Designing a minibinder against a WGR domain-containing protein

The target was a WGR domain-containing protein from Alphaproteobacteria.

Target sequence: MYLRFEKFSHRDGQHRYLVLSLTPTLFGDWCVIQSTGPIGQPGGQERRNYCPTLGEAETLFESTRERQVKRGFVPIPVQMGLF

Starting minibinder: HSIMEEFEELLERVRNSKSVDEVLIIQDDFEDWVDAVQRRLGFKDKDVQAMLQPLEDEFHRRANARIRIIKAIEAALNQ

Co-folded model of the target and the binder:
């Protein structure tokens, strides 16, 4: 499960990305990963939040998606062809 | 405030958090703070990155530990 967001700051002209993903680990638990950083410049950060179940991870993923939209991150459609 | 005072304030907020949601909000604020420090001091400056890396490591260690404490308390209260 994977989403990409972008945010413009009109005040300082900064353009940022945020990538949110959900993945199983090798130990049978689940990880919600958030990667953020500037677009067009080096740098960036990643955080990982571990959950014991898929259900808990899906809840965290969705609440995180909602929070990032409220912070001004706009979802970016992935331009992939039809299957 | 100095960079270290700002960092310590974020850690203090983590220490005082009472829910996982509070820690997640502080993690978002920390990410914004790192970006702000990079903008103030320079995105391409490797000395800035070398200074920030141990702070990022420490913050995430403390935030993850706090989440575990909160979950353990919640589990005990549901007994």

Every structure and every change in binding described here was computed, and none was measured.

The first candidate carried H60E, in the binder's third helix. Basically, it pushed predicted binding sharply downward. His60 had only grazed the target's Glu46 and Arg47, and the glutamate found no lasting partner. The binder's Leu24 and Gln27 gained hydrogen bonds to target Arg47, while its Asp28 lost one to target Gln34. These shifts did not readily explain so large a drop. The starting sequence remained the working design.

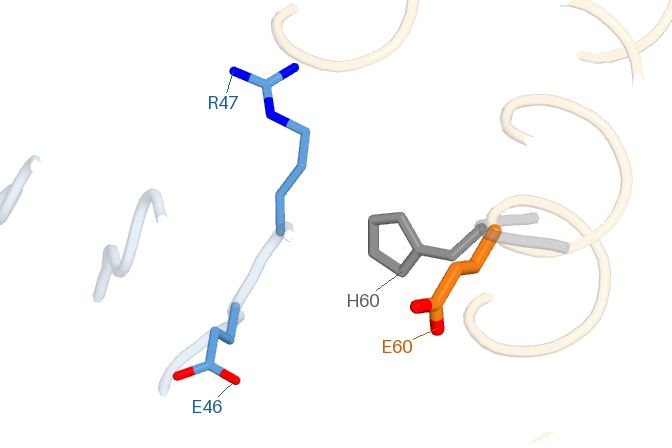
H60E near target Glu46 and Arg47, with the old side chain in gray, the new one in orange and target residues in blue. In every panel, a dashed line is a polar contact in that particular model; the text goes by what most predictions agree on, which may be fewer bonds.

Next came E56V, also in the third helix. Judged against the working design, it improved predicted binding. Both glutamate and valine merely brushed target Gln45, and binder Arg39 stopped resting against target Gln14, so the contacts offered no clear reason for the gain. Val56 was carried forward.

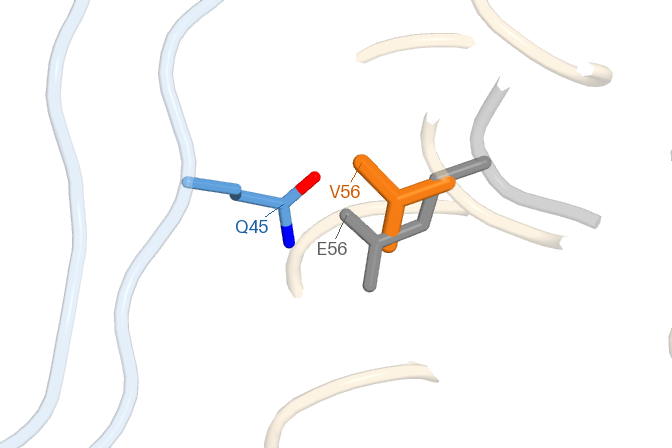
E56V beside target Gln45.

For the F43V variant, altered in the loop after the binder's second helix, modelled binding strength shrank greatly. Phe43 had lain against the target's Pro38, Gln41 and Pro42, whereas valine only skimmed Gln41 and Pro42. Aromatic rings pair well with prolines, and valine was probably too short to cover this patch. Phe43 stayed.

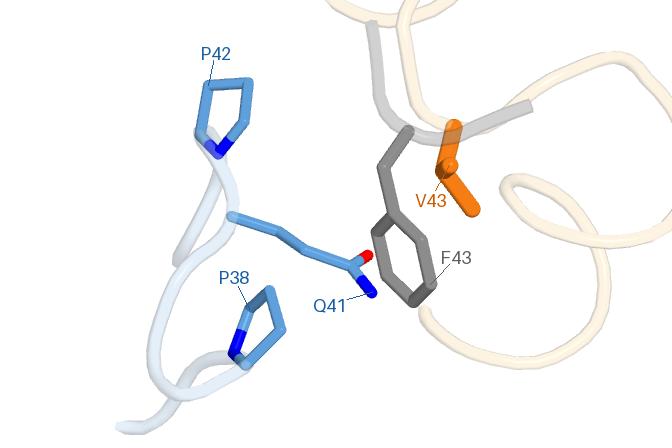
F43V with target Pro38, Gln41 and Pro42.

D28N, in the second helix, drove predicted binding far down. Asp28 had formed salt bridges with the target's Arg47 and Arg67, hydrogen bonded to its Gln34 and Gln68, and leaned on its Arg71. Asparagine managed only a hydrogen bond to Arg47 and contact with Arg67. The two side chains are nearly the same size, which pointed to negative charge as what this arginine cluster needed. The mutation was dropped.

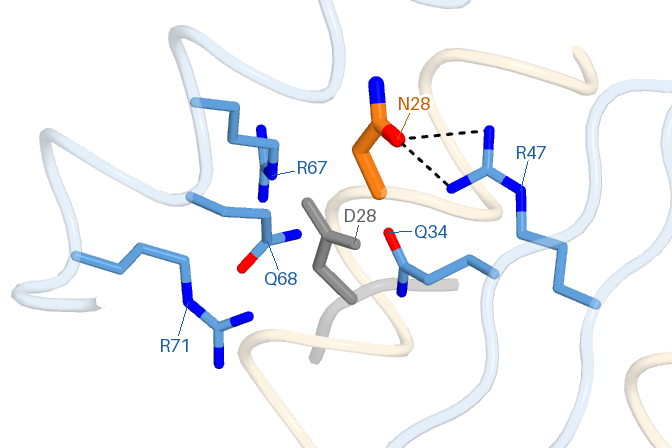
D28N among target Gln34, Arg47, Arg67, Gln68 and Arg71.

Two turns along that helix came D35F. Compared with the working design, it conferred better computed binding. Asp35 had made a hydrogen bond to target Gln14 and a salt bridge to target Arg16. Phenylalanine gave up those bonds but lay against both residues and reached target Pro38, while binder Glu31 settled against target Thr36 and Arg47. A broad ring on the flat faces of these side chains was apparently worth more than the polar bonds it replaced. Phe35 joined Val56 in the working design.

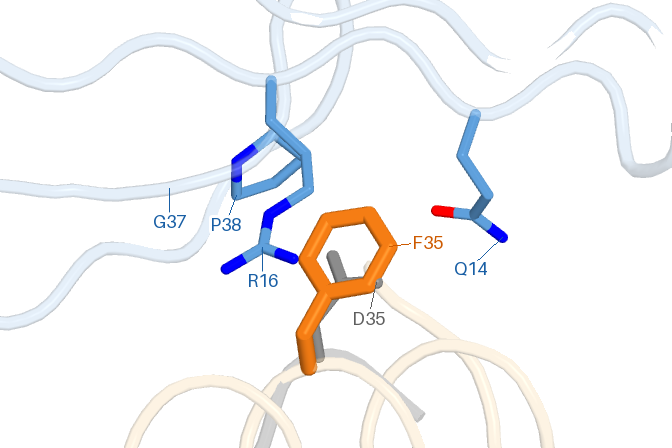
D35F with target Gln14, Arg16, Gly37 and Pro38.

For the F35Q variant, predicted binding weakened. Glutamine hydrogen bonded to target Arg16 and touched target Gly37, but lacked the ring's contacts with Gln14 and Pro38. Farther off, the binder's Gln27 and Asn64 lost hydrogen bonds to the target strand bearing Arg48 and Asn49. Another polar residue had fallen short of phenylalanine, suggesting that nonpolar surface mattered here, and Phe35 was retained.

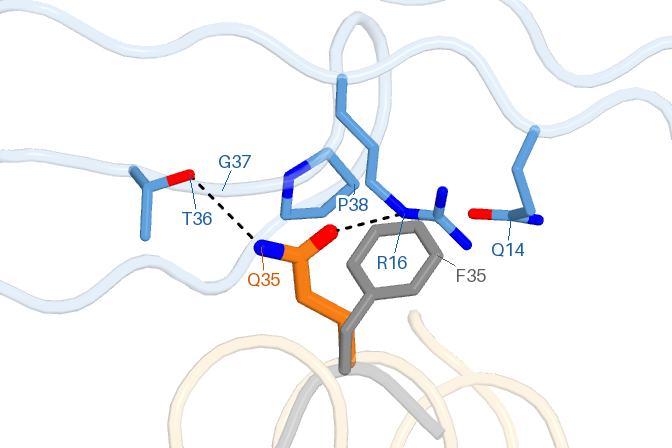
F35Q with target Gln14, Arg16, Thr36, Gly37 and Pro38.

The next candidate, R39K+H60E, altered the second and third helices together. Basically, it moved predicted binding almost nowhere. Lys39 formed a salt bridge with target Asp12, which Arg39 had only brushed. Glu60 exchanged histidine's contact with target Arg47 for a hydrogen bond to the backbone of target Arg48. Meanwhile, binder Glu31 lost its backbone hydrogen bond to target Gln45 and its packing against Arg47. Gains and losses may have cancelled, and the pair was not adopted.

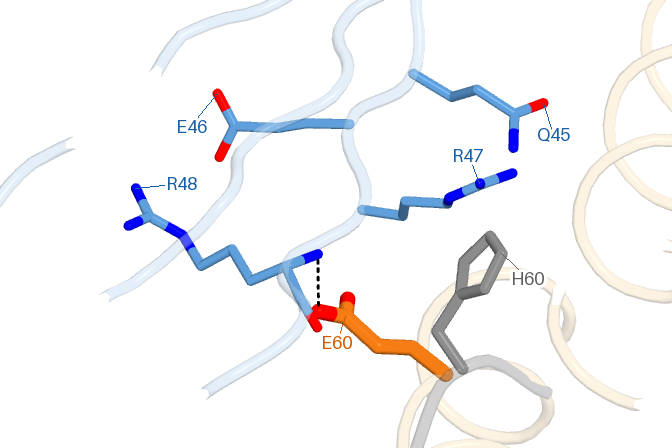
H60E, from R39K+H60E, with target Gln45, Glu46, Arg47 and Arg48.

Back in the loop, F43L diminished modelled binding relative to the working design. Phenylalanine had rested on the target's Pro38 and Gln41, but leucine held no stable contact, and neighbouring binder Lys44 came away from target Pro42. Together with the valine result, this suggested that hydrophobicity was not enough and that the ring's reach or shape mattered. Phe43 stayed again.

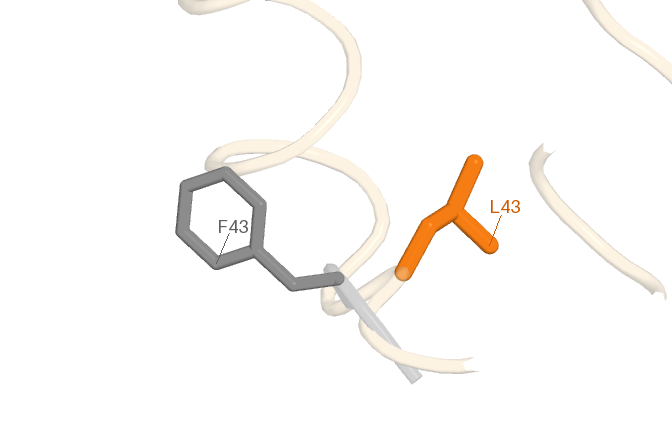
F43L, with the old binder laid onto the new pose and no target residue close enough to draw.

For R39K on its own, near the end of the second helix, predicted binding strength persisted. Arginine had lightly touched the target's Asp12 and Gln14, and lysine sat against Asp12, this time without a salt bridge. Either positive side chain seemed acceptable, so Arg39 remained. The result also implied that H60E had been roughly neutral in the earlier pair, despite its heavy cost in the starting design.

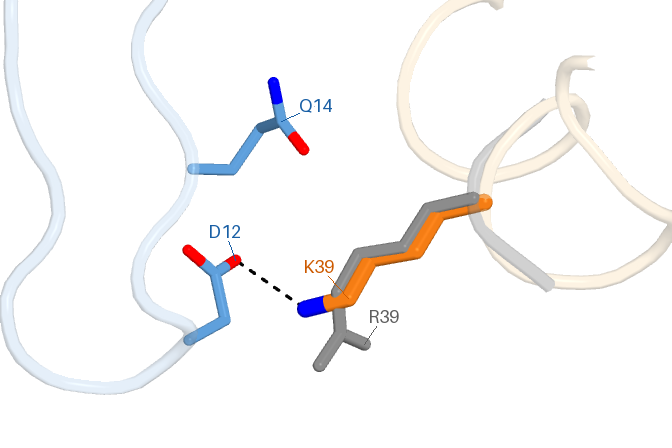
R39K beside target Asp12 and Gln14.

D21E, early in the second helix, pushed computed binding neither up nor down to any real degree. Neither aspartate nor glutamate made sustained contact with the target, so lengthening the side chain while keeping its charge presumably mattered little. The working design was unchanged.

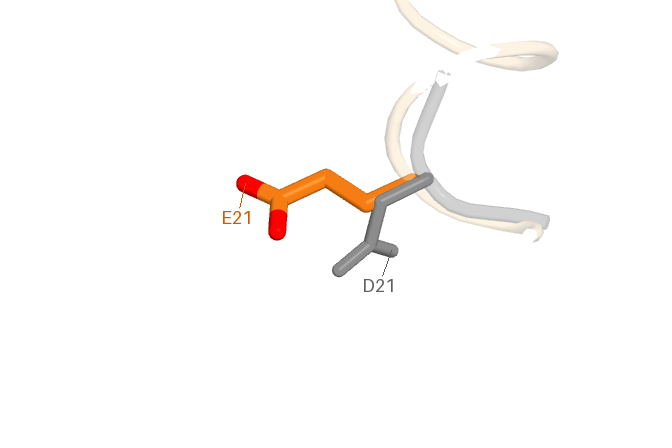
D21E, with no target residue near enough to be shown.

Then came D28Y. Judged against the working design, it conferred much poorer predicted binding. Tyrosine spread across the target's Arg47, Thr64, Arg67, Gln68 and Arg71 and hydrogen bonded to Thr64. However, aspartate's salt bridges to those arginines disappeared, as did the one from binder Glu31 to Arg47. As with asparagine, the likely problem was the missing charge, which extensive packing did not make up for. Asp28 was kept.

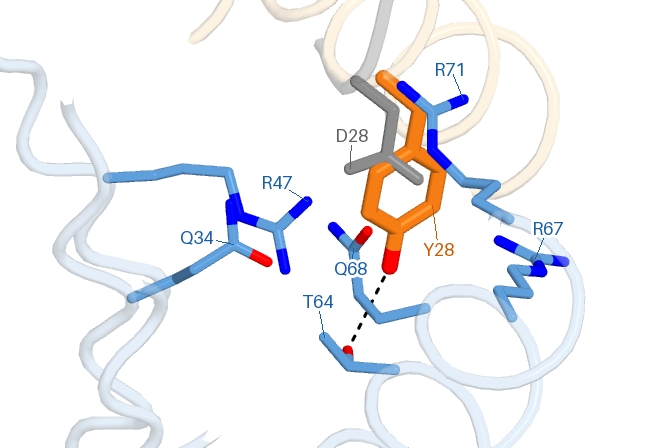
D28Y among target Gln34, Arg47, Thr64, Arg67, Gln68 and Arg71.

For the I25K variant, also in the second helix, expected binding strength held about level. Isoleucine and lysine each just grazed target Arg67. A new positive charge near an arginine can be costly, but this position was probably too peripheral for that to register. Ile25 stayed in place.

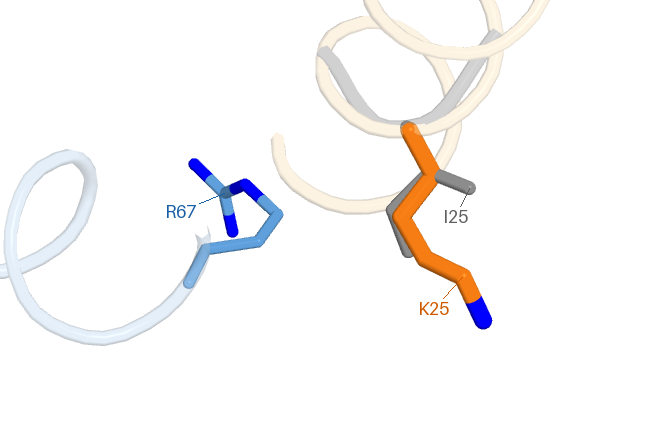
I25K near target Arg67.

F30S, midway along the same helix, left predicted binding basically where it was. Phe30 had made only glancing contact with target Gln45, and serine made none that lasted. Binder Phe35 also slipped off target Pro38 without evident cost. The ring at position 30 appeared to add little to the interface, but removing it brought no benefit, and it was retained.

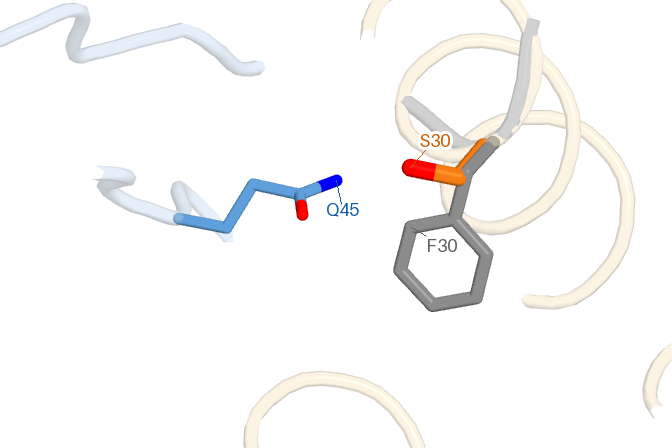
F30S near target Gln45.

Set against the working design, the loop mutation K44S conferred no real change in modelled binding. Lys44 had leaned on target Pro42, while serine only skimmed that proline and the adjacent Gln41. Binder Arg39 picked up a hydrogen bond to the backbone of target Asp12. The lysine's contact seemed either minor or easily offset, and serine was not taken forward.

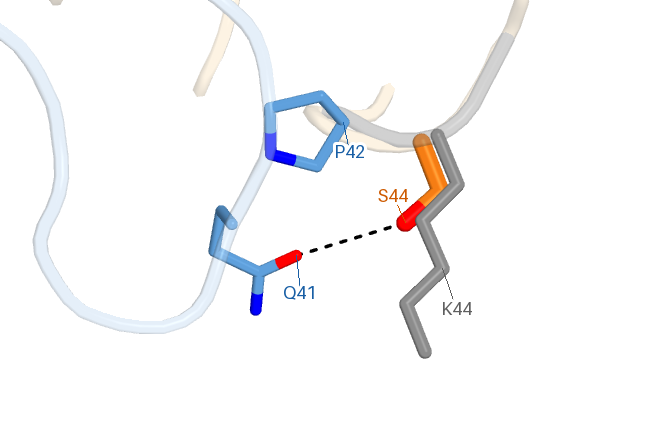
K44S beside target Gln41 and Pro42.

For the Q49K+H60E variant, with both mutations in the third helix, predicted binding strength fell. Gln49 had brushed the target's Pro42 and Gly43, and lysine brushed its Gly44 instead. Glu60 gave up histidine's packing on target Arg47 and formed no hydrogen bond to target Arg48 in return. Binder Glu31 also lost its packing on Arg47. A looser hold on that strand may have been responsible, though the loss could not be assigned to either mutation. The pair was discarded.

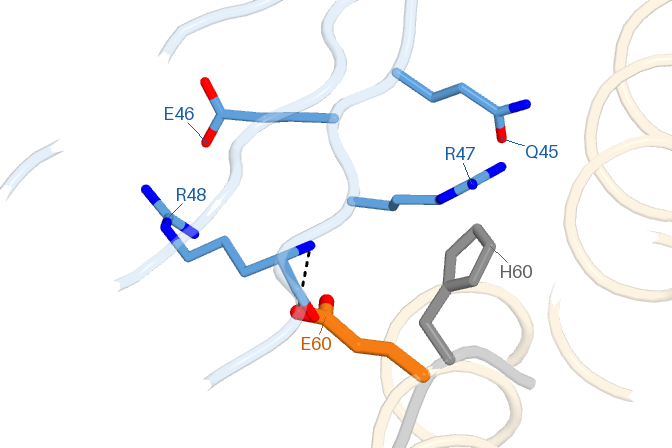
H60E, from Q49K+H60E, with target Gln45, Glu46, Arg47 and Arg48.

E31T, in the second helix, pushed computed binding downward. Glu31 had reached widely across the target, with a salt bridge to Arg47, a hydrogen bond to Gln34 and packing against Thr36, Gln45 and Arg47. Threonine preserved only the packing and backbone hydrogen bond with Gln45. It probably lacked both the charge and the length for the rest, and Glu31 stayed.

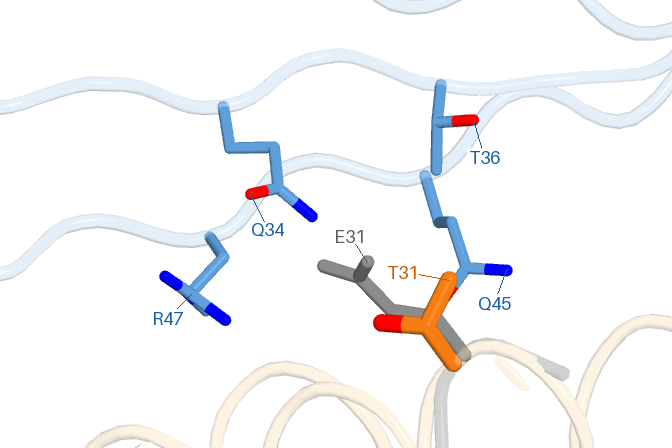
E31T with target Gln34, Thr36, Gln45 and Arg47.

The following candidate was E31D. Compared with the working design, it reduced predicted binding. Aspartate kept the salt bridge to target Arg47, touched target Thr36 and hydrogen bonded to target Gln45, but the bond to target Gln34 was gone. The binder's Gln27 and Asn64 also lost hydrogen bonds to the target. Because the charge was unchanged, glutamate's extra length seemed to matter in itself, and Glu31 was again retained.

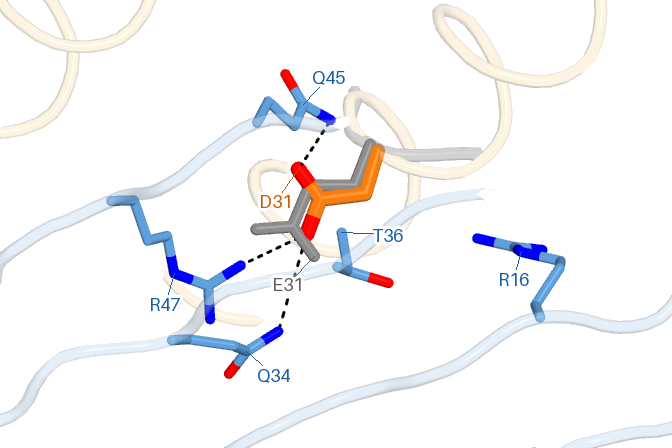
E31D with target Arg16, Gln34, Thr36, Gln45 and Arg47.

For the K44G+H60E variant, which altered the loop and the third helix, predicted binding strength grew. Glycine only grazed the target's Gln41 and Pro42, but binder Gln49 now rested on Pro42, as Lys44 had, and binder Phe43 reached target Gln14. Glu60 traded histidine's contact with target Arg47 for the hydrogen bond to the Arg48 backbone. Binder Glu31 shifted its backbone hydrogen bond from target Gln45 to target Arg16 and lost its packing on Arg47. A more flexible loop may have let the neighbouring helices settle, but K44G was never tried alone, so the credit belonged to the pair. Both were carried forward.

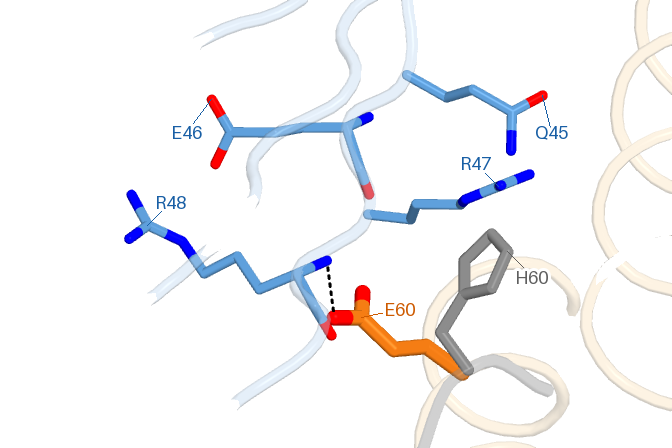
H60E, from K44G+H60E, with target Gln45, Glu46, Arg47 and Arg48.

The best design overall therefore carried D35F+K44G+E56V+H60E. It was predicted to bind far better than the starting minibinder, and its interface was modelled with confidence.

Final sequence: HSIMEEFEELLERVRNSKSVDEVLIIQDDFEDWVFAVQRRLGFGDKDVQAMLQPLVDEFERRANARIRIIKAIEAALNQ

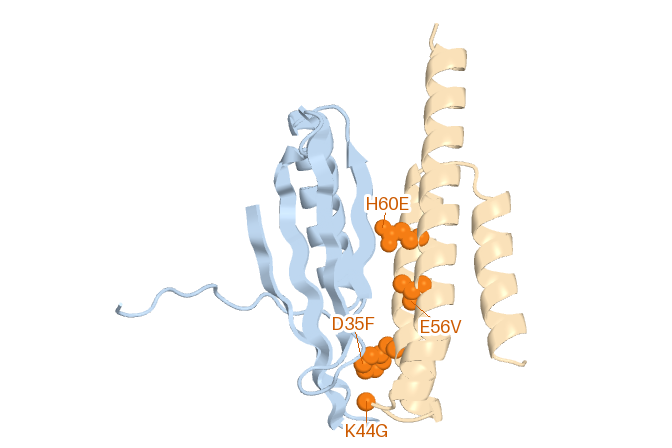
The whole final complex, with the target in pale blue, the binder in pale orange and the side chains that differ from the start as orange spheres.

Taken together, the predictions favored a binder whose second helix presented acidic side chains to the target's arginines. Binder position 28 did best with aspartate, bridging to target Arg47, Arg67 and Arg71, and position 31 with glutamate, long enough to reach target Gln34 as well as Arg47. Binder Asp32 added salt bridges to target Arg16 and Arg71, although it was never varied. Beside this charged region, the predictions favored phenylalanine at binder positions 35 and 43, covering target Pro38 and the nearby Gln14, Arg16 and Gln41.

Valine at binder position 56 was favored for reasons the contacts did not reveal, as was glycine at 44 together with glutamate at 60. That glutamate depended on context: candidates carrying it held level or improved only when it bonded to the backbone of target Arg48. Binder positions 21, 25, 30 and 39 tolerated the substitutions tried. The changes to avoid, according to the predictions, were neutralizing Asp28, shortening Glu31 even with its charge intact, putting a polar side chain at position 35, and replacing the ring of Phe43 with a smaller aliphatic group.